Interviewer: The starting design is a 92-residue minibinder against an archaeal DUF2258 domain-containing protein.

Target: MSAEERLLSTGLVFVAGYAAKIRRTIFAQTRDDISNGVIEKTEVAKAMGNLNATLFKILIEKLNLDKRDVVRVRIPYTIDNGTIKWHWDKLEIEAYRKYEIPNLEEKVKEALSEAEATQ

Starting binder: DKLSLLKFIKFEAEEALDLAKRGEVDEAVDLLEDIYIYAGDKDKTLKKVLKMIEDTIKKARKYKLNAKELKKAIKKLIKLIEKEIEKEEEEQ

Structure prediction before any mutation:
Amino acid sequence: MSAEERLLSTGLVFVAGYAAKIRRTIFAQTRDDISNGVIEKTEVAKAMGNLNATLFKILIEKLNLDKRDVVRVRIPYTIDNGTIKWHWDKLEIEAYRKYEIPNLEEKVKEALSEAEATQ
Amino acid sequence: DKLSLLKFIKFEAEEALDLAKRGEVDEAVDLLEDIYIYAGDKDKTLKKVLKMIEDTIKKARKYKLNAKELKKAIKKLIKLIEKEIEKEEEEQ
Repeated sequence: MSAEERLLSTGLVFVAGYAAKIRRTIFAQTRDDISNGVIEKTEVAKAMGNLNATLFKILIEKLNLDKRDVVRVRIPYTIDNGTIKWHWDKLEIEAYRKYEIPNLEEKVKEALSEAEATQ
Repeated sequence: DKLSLLKFIKFEAEEALDLAKRGEVDEAVDLLEDIYIYAGDKDKTLKKVLKMIEDTIKKARKYKLNAKELKKAIKKLIKLIEKEIEKEEEEQ
């Protein structure tokens, strides 16, 4: 019987910080498995490194995103025989770039002035 | 390959530098350790880079480096990685 599938999700993060977020998430998700001897800490670190290296190839090399872009990465995995198996076929990536609005600061000031006038 | 691995290590070291800039010293050191483990598993011929990552981690933990000191050490590491990338690009 296969192990229960888990989901690693970064939430929305800057491209500059995806590896740190993945680190925090996977160690939090596997904390009990490590303390119960189901998987070694170094094995979690190895799996995390493979994920981060693969994401570097995708996000930076293939998609040509920059550090200020925002992504959400989701990938299911299982822990089998003391190793993490990433379900690469279910990897989901969302990418977002800041939408520039002309005269944003000026428009915000105008809206604030209008709101104050009607109070 | 070695060039791709070096570029990845540089990107990750830059993330560790950003953590140090924000005062997240322990998390930056932990990220460097993760890089060390991964890089050593993939290509042990990166001896100079692996040695400097290891030395940076040991120094940071033994002397309890503050954010400013850690930033300086990580910047040195990134410069070494950049030199190794340039060398690898010239060989290709």

How does it sit?

Designer: Nothing here is measured; all structures and outcomes are computed predictions. On binder helix 1, K7, F8 and F11 gather around target F56, E14 pairs with target K67, and E15 hydrogen-bonds to the backbone of target A19 and A20. On helix 2, E27 forms a salt bridge with target R24, as D30 and D34 do with target R23. Binder Y38 lies across target G49, N50 and A53, and K42 hydrogen-bonds to that N50. Each variant builds on the best design so far, and only improvements carry forward.

Interviewer: Is E15Y with L19Q a predicted upgrade?

Designer: No, a downgrade. Tyrosine still touches target A16, G17 and A20, but loses glutamate's backbone hydrogen bonds, a plausible cost. Binder Q19 makes no stable contact.

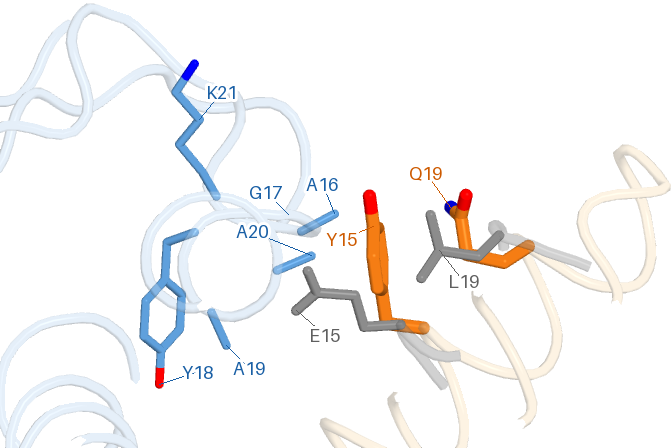
E15Y and L19Q, with old side chains gray and new ones orange, beside target A16 through K21 in blue. Dashes in these pictures mark polar contacts in a single prediction; some don't hold up in repeat predictions, and the text doesn't count them.

Interviewer: Is the S4Y, D34W variant expected to bind less well than the best design so far?

Designer: Yes, far less well. Binder S4 only grazes the target, while D34 pairs with target R23. Tryptophan cannot make that salt bridge, but the variant has no reliable placement, so the cause is uncertain.

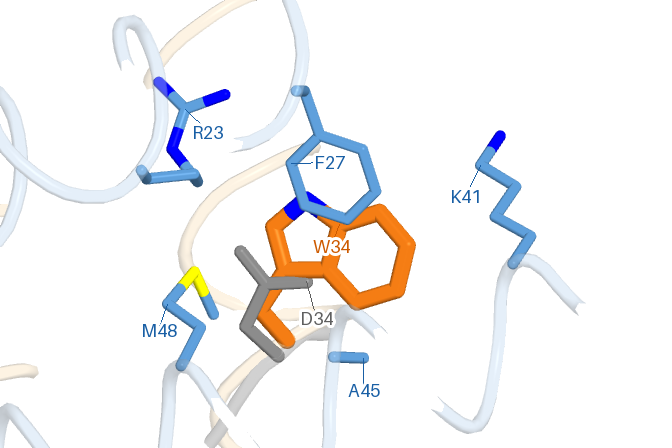
D34W near target R23, F27 and M48.

Interviewer: Evaluate F8Y with Y38A: better, worse or equivalent?

Designer: A worse binder, as modelled. Binder Y8 keeps phenylalanine's partners, whereas A38 reaches only target G49. Losing the ring's cover over target N50 and A53 may hurt, though either edit could be responsible.

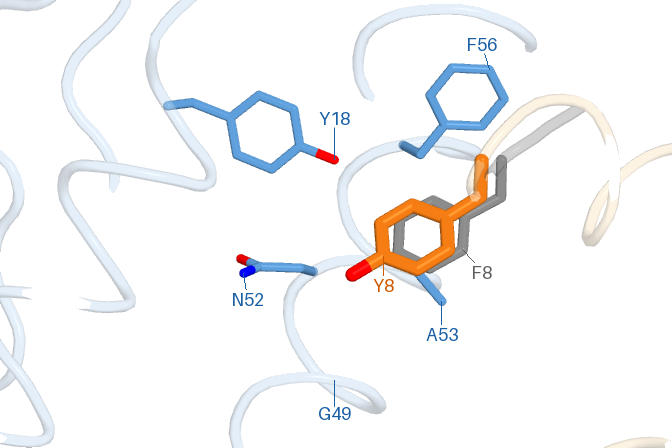
F8Y near target N52, A53 and F56.

Interviewer: Is F8M alone predicted to be worse at binding?

Designer: Yes, worse. Methionine keeps target A53 and F56 but loses N52. A flat, rigid ring probably fills this patch better than a flexible chain.

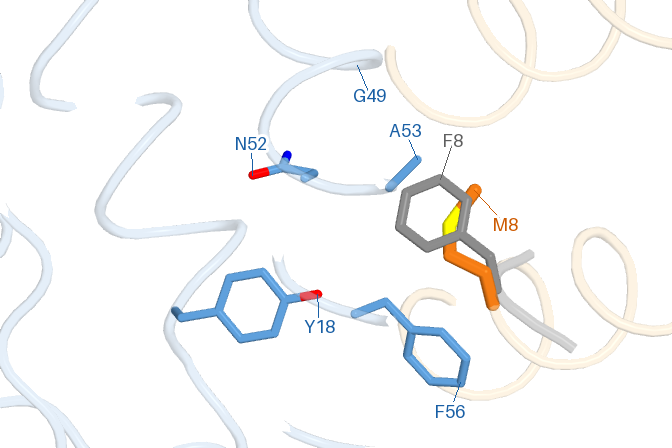
F8M near target N52, A53 and F56.

Interviewer: Assume F11Y, E15K and E27I are introduced. Is binding predicted to drop?

Designer: Yes, it is predicted to drop. Binder Y11 loses target V15 and K67, K15 lacks the backbone hydrogen bonds, and the salt bridges to target R24 and K67 disappear. These losses cannot be weighed separately.

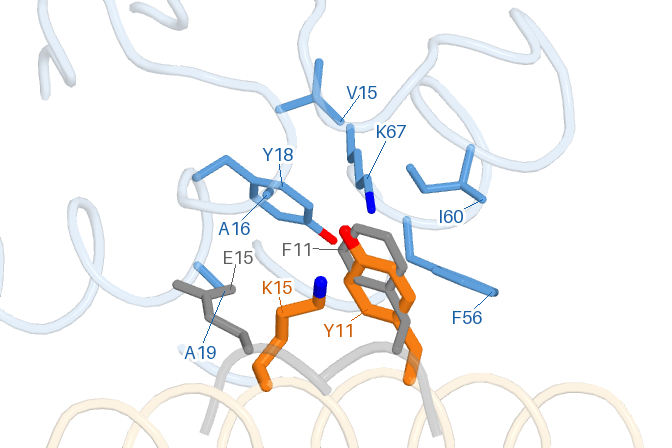
F11Y and E15K near target V15, A16, F56 and K67.

Interviewer: Do S4P, F8Y and D41E reduce the binder's hold?

Designer: Yes, the predicted hold is greatly reduced. Binder S4 and D41 start at the interface's fringe, F8 within it. Proline may disturb helix 1, but there is no dependable pose to check.

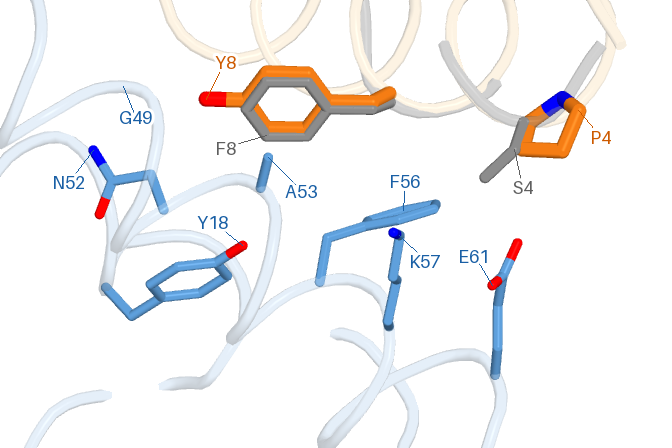
F8Y and S4P near target F56, K57 and E61.

Interviewer: Is F8K with F11L an upgrade?

Designer: No, a large predicted downgrade, with no clear docking position. Both rings against target F56 are gone, and a charged lysine and a smaller leucine presumably suit that hydrophobic surface poorly.

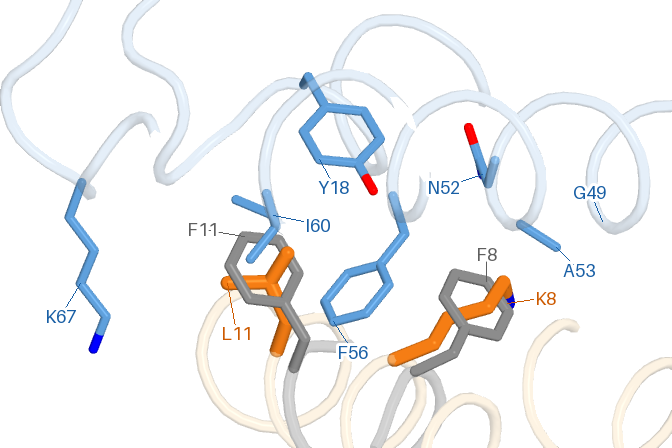
F11L and F8K near target Y18, F56 and I60.

Interviewer: Does the I37V, Y38R variant bind less well?

Designer: Yes, far less well in the prediction. Binder I37 only brushes target A45, while Y38 covers target G49 and A53, which offer arginine no countercharge. That may matter, but the new contacts are uncertain.

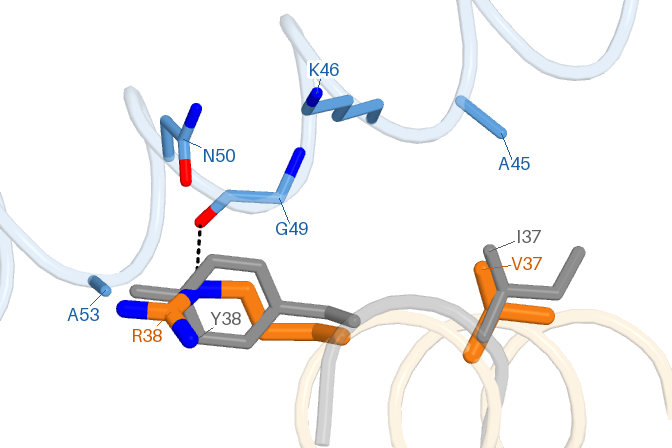
Y38R and I37V near target A45, G49 and A53.

Interviewer: How do F8M, L31H and K42Y rate together: better, worse or equivalent?

Designer: Far worse, as computed, and without a trustworthy pose. F8M already hurts alone. Replacing binder K42, which bonds to target N50, or L31, which has no stable target contact, may add to the damage.

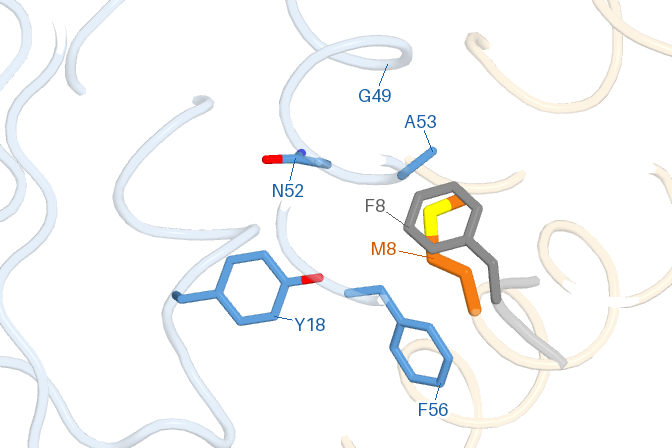
F8M near target Y18, N52 and F56.

Interviewer: Is the F8Y, F11L, L31S variant worse at binding?

Designer: Yes, predicted to be far worse. Binder Y8 keeps its partners and S31 grazes target R23, but L11 retains only target F56, losing V15, Y18, I60 and K67. Binder E14's salt bridge also goes. Leucine may be too small to span this patch.

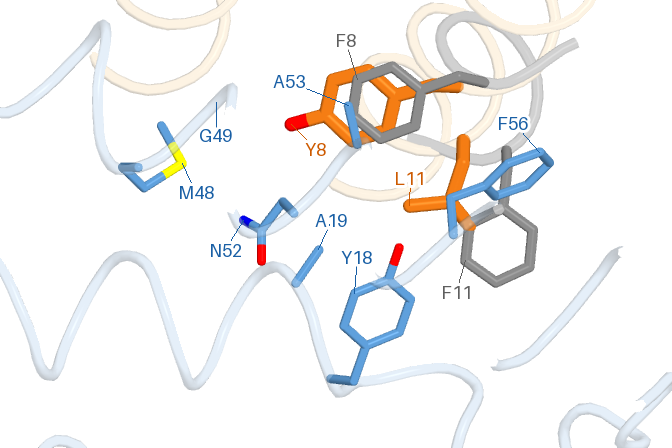
F8Y and F11L near target Y18, N52 and F56.

Interviewer: Suppose K47E, K62D and K71E go in. Is binding predicted to drop?

Designer: No, it stays about level. These positions on binder helices 3 and 4 make no lasting target contact with either charge. The starting design remains the best so far.

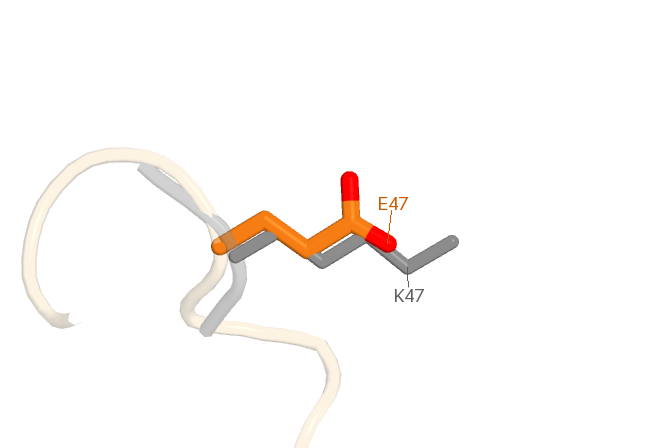
K47E, with no target residue close enough to draw.

Interviewer: Does A16I loosen the binder's hold?

Designer: No, the predicted hold becomes far firmer, and the edit is kept. Neither side chain at this helix 1 position steadily touches the target, yet binder L31 now meets target A20 and R23, and D34 meets target A45. The bulkier isoleucine may adjust how the binder's helices pack together.

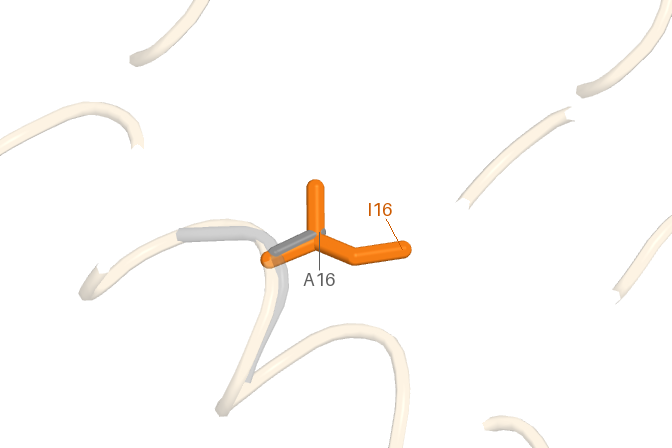
Binder A16I, with no target residue close enough to draw.

Interviewer: On that design, are E12L, E15Q and Y38F an upgrade?

Designer: No, a large predicted downgrade. Binder position 12 stays marginal, and F38 keeps tyrosine's contacts. Q15 bonds to the backbone of target V15, A16 and A19 instead of A19 and A20. Lost charge may matter, since the exposed backbone amides at a helix's start favor a carboxylate.

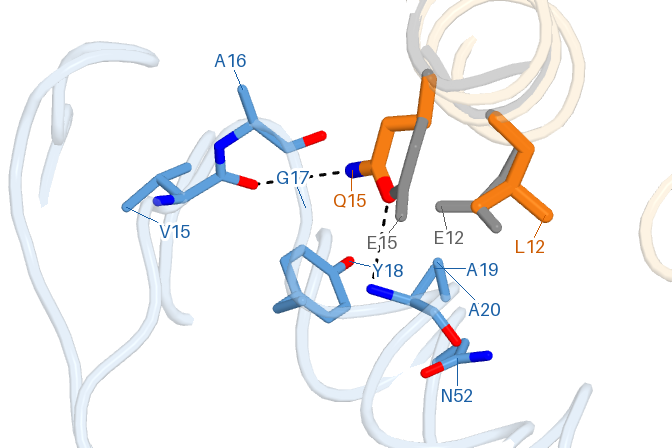
E15Q and E12L near target V15, A16, A19 and A20.

Interviewer: Does the L31T, Y38F variant bind less well than the best design so far?

Designer: No, it is predicted to bind better, so both edits carry forward. Binder F38 keeps the same partners and I37 gains target T42, but T31 loses target A20 and E15 loses some contacts. These shifts don't clearly explain the gain.

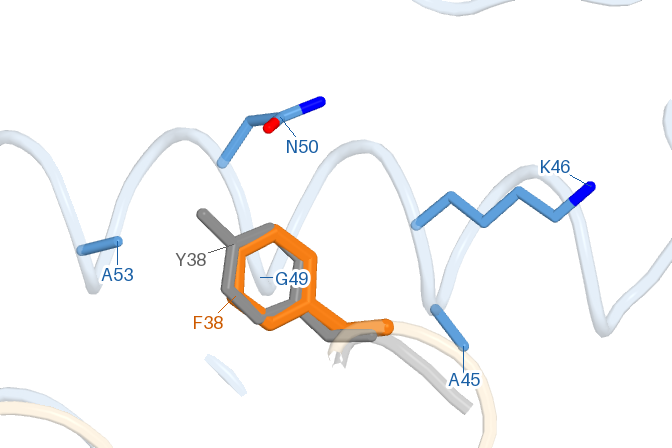
Y38F near target G49, N50 and A53.

Interviewer: Evaluate D1S, E12V and T31F: better, worse or equivalent?

Designer: A better binder by prediction, and all three are kept. Where threonine touches only target R23, phenylalanine also reaches A19, A20 and M48. Binder S1 makes no stable contact and V12 only skims target A19, so the ring is the likeliest contributor, though it isn't isolated.

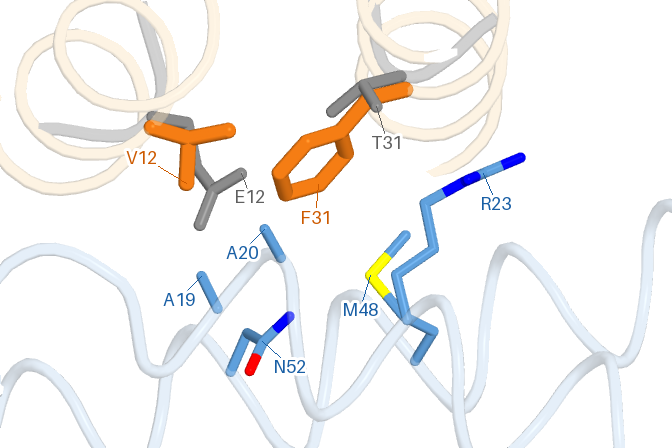
T31F and E12V near target A19, A20, R23 and M48.

Interviewer: Is the E14I, E15Y, F31M variant worse at binding?

Designer: Yes, far worse as modelled. Binder I14 loses the salt bridge to target K67, Y15 loses the backbone hydrogen bonds, and M31 keeps only target A20. Each loss could contribute.

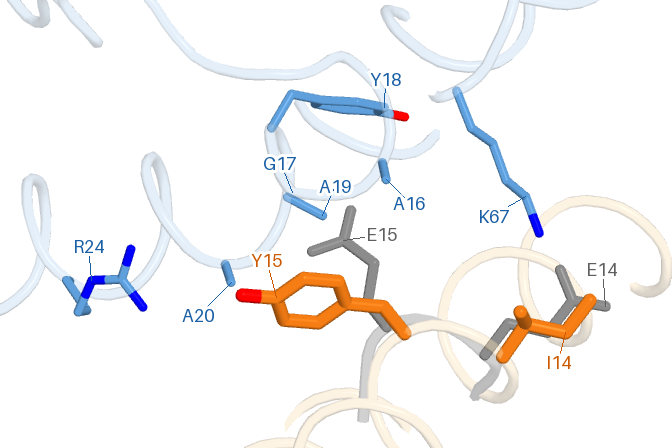
E15Y and E14I near target A16, G17, A20 and K67.

Interviewer: Assume I37V comes alone. Is binding predicted to drop?

Designer: No, it stays roughly level. Valine meets target T42, A45 and K46 just as isoleucine does, so the extra carbon seems dispensable. The binder retains I37.

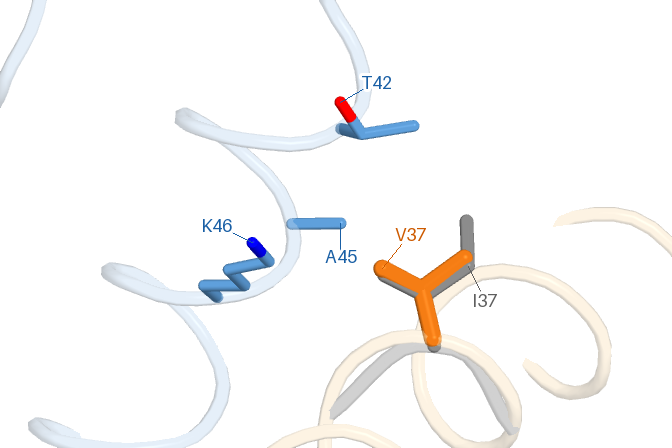
I37V near target T42, A45 and K46.

Interviewer: Does F38T reduce the hold?

Designer: Yes, the predicted hold is reduced. Threonine keeps target G49 and adds a hydrogen bond to the backbone of target A45, but gives up N50 and A53. The bond apparently cannot replace the ring's broad cover.

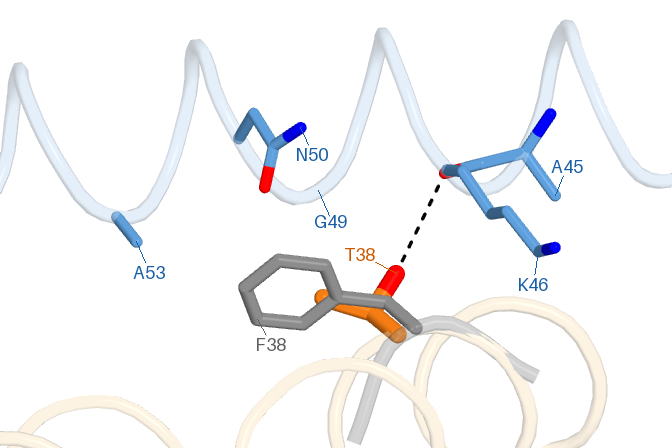
F38T near target A45, G49, N50 and A53.

Interviewer: Is D34N an upgrade?

Designer: No, more of a predicted sidegrade, so binder D34 stays. Asparagine trades the salt bridge with target R23 for a hydrogen bond, keeps target F27 and A45, and adds M48. A neutral polar partner seems sufficient here.

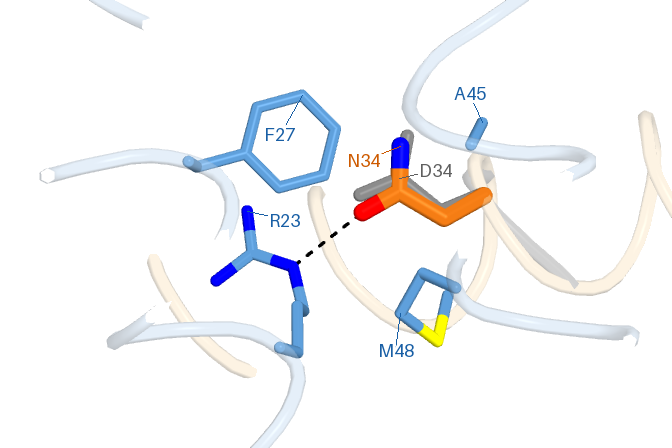
D34N near target R23, F27, A45 and M48.

Interviewer: Which design is best overall?

Designer: The one carrying D1S, E12V, A16I, L31F and Y38F relative to the start. It is predicted to bind far better, with a confidently modelled interface.

Final binder: SKLSLLKFIKFVAEEILDLAKRGEVDEAVDFLEDIYIFAGDKDKTLKKVLKMIEDTIKKARKYKLNAKELKKAIKKLIKLIEKEIEKEEEEQ

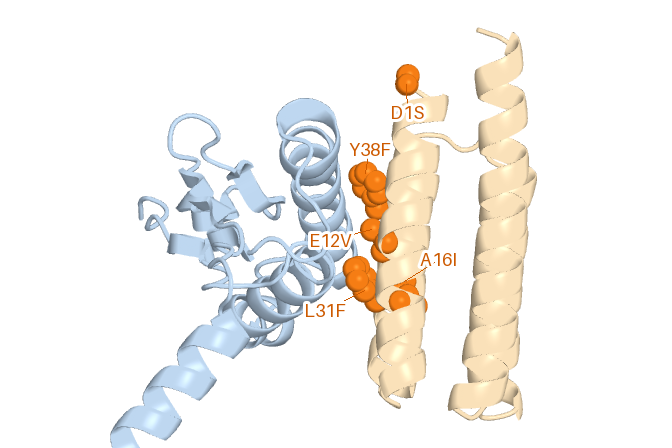
The final complex, with the target pale blue, the binder pale orange and side chains that differ from the start as orange spheres.

Interviewer: What does this target want from a binder?

Designer: The predictions favor aromatic rings along two binder helices: F8 and F11 around target F56, F31 against target A19, A20, R23 and M48, and F38 over target G49, N50 and A53. They also favor isoleucine at binder position 16, apparently as indirect support.

Among polar residues, they favor binder E15 against the backbone of target Y18 through A20, although it only changes alongside other edits. Binder E14, E27, D34 and D41 complement target K67, R24, R23 and K46 respectively, and binder K42 bonds to target N50. The binder tolerates asparagine at 34 and valine at 37.

The predictions argue against trading the binder's rings for smaller or more flexible side chains, most directly at 8 and 38. Less certainly, since the evidence comes from combined edits, they argue against positive charge at 8, 15 or 38, tryptophan at 34 and proline at 4.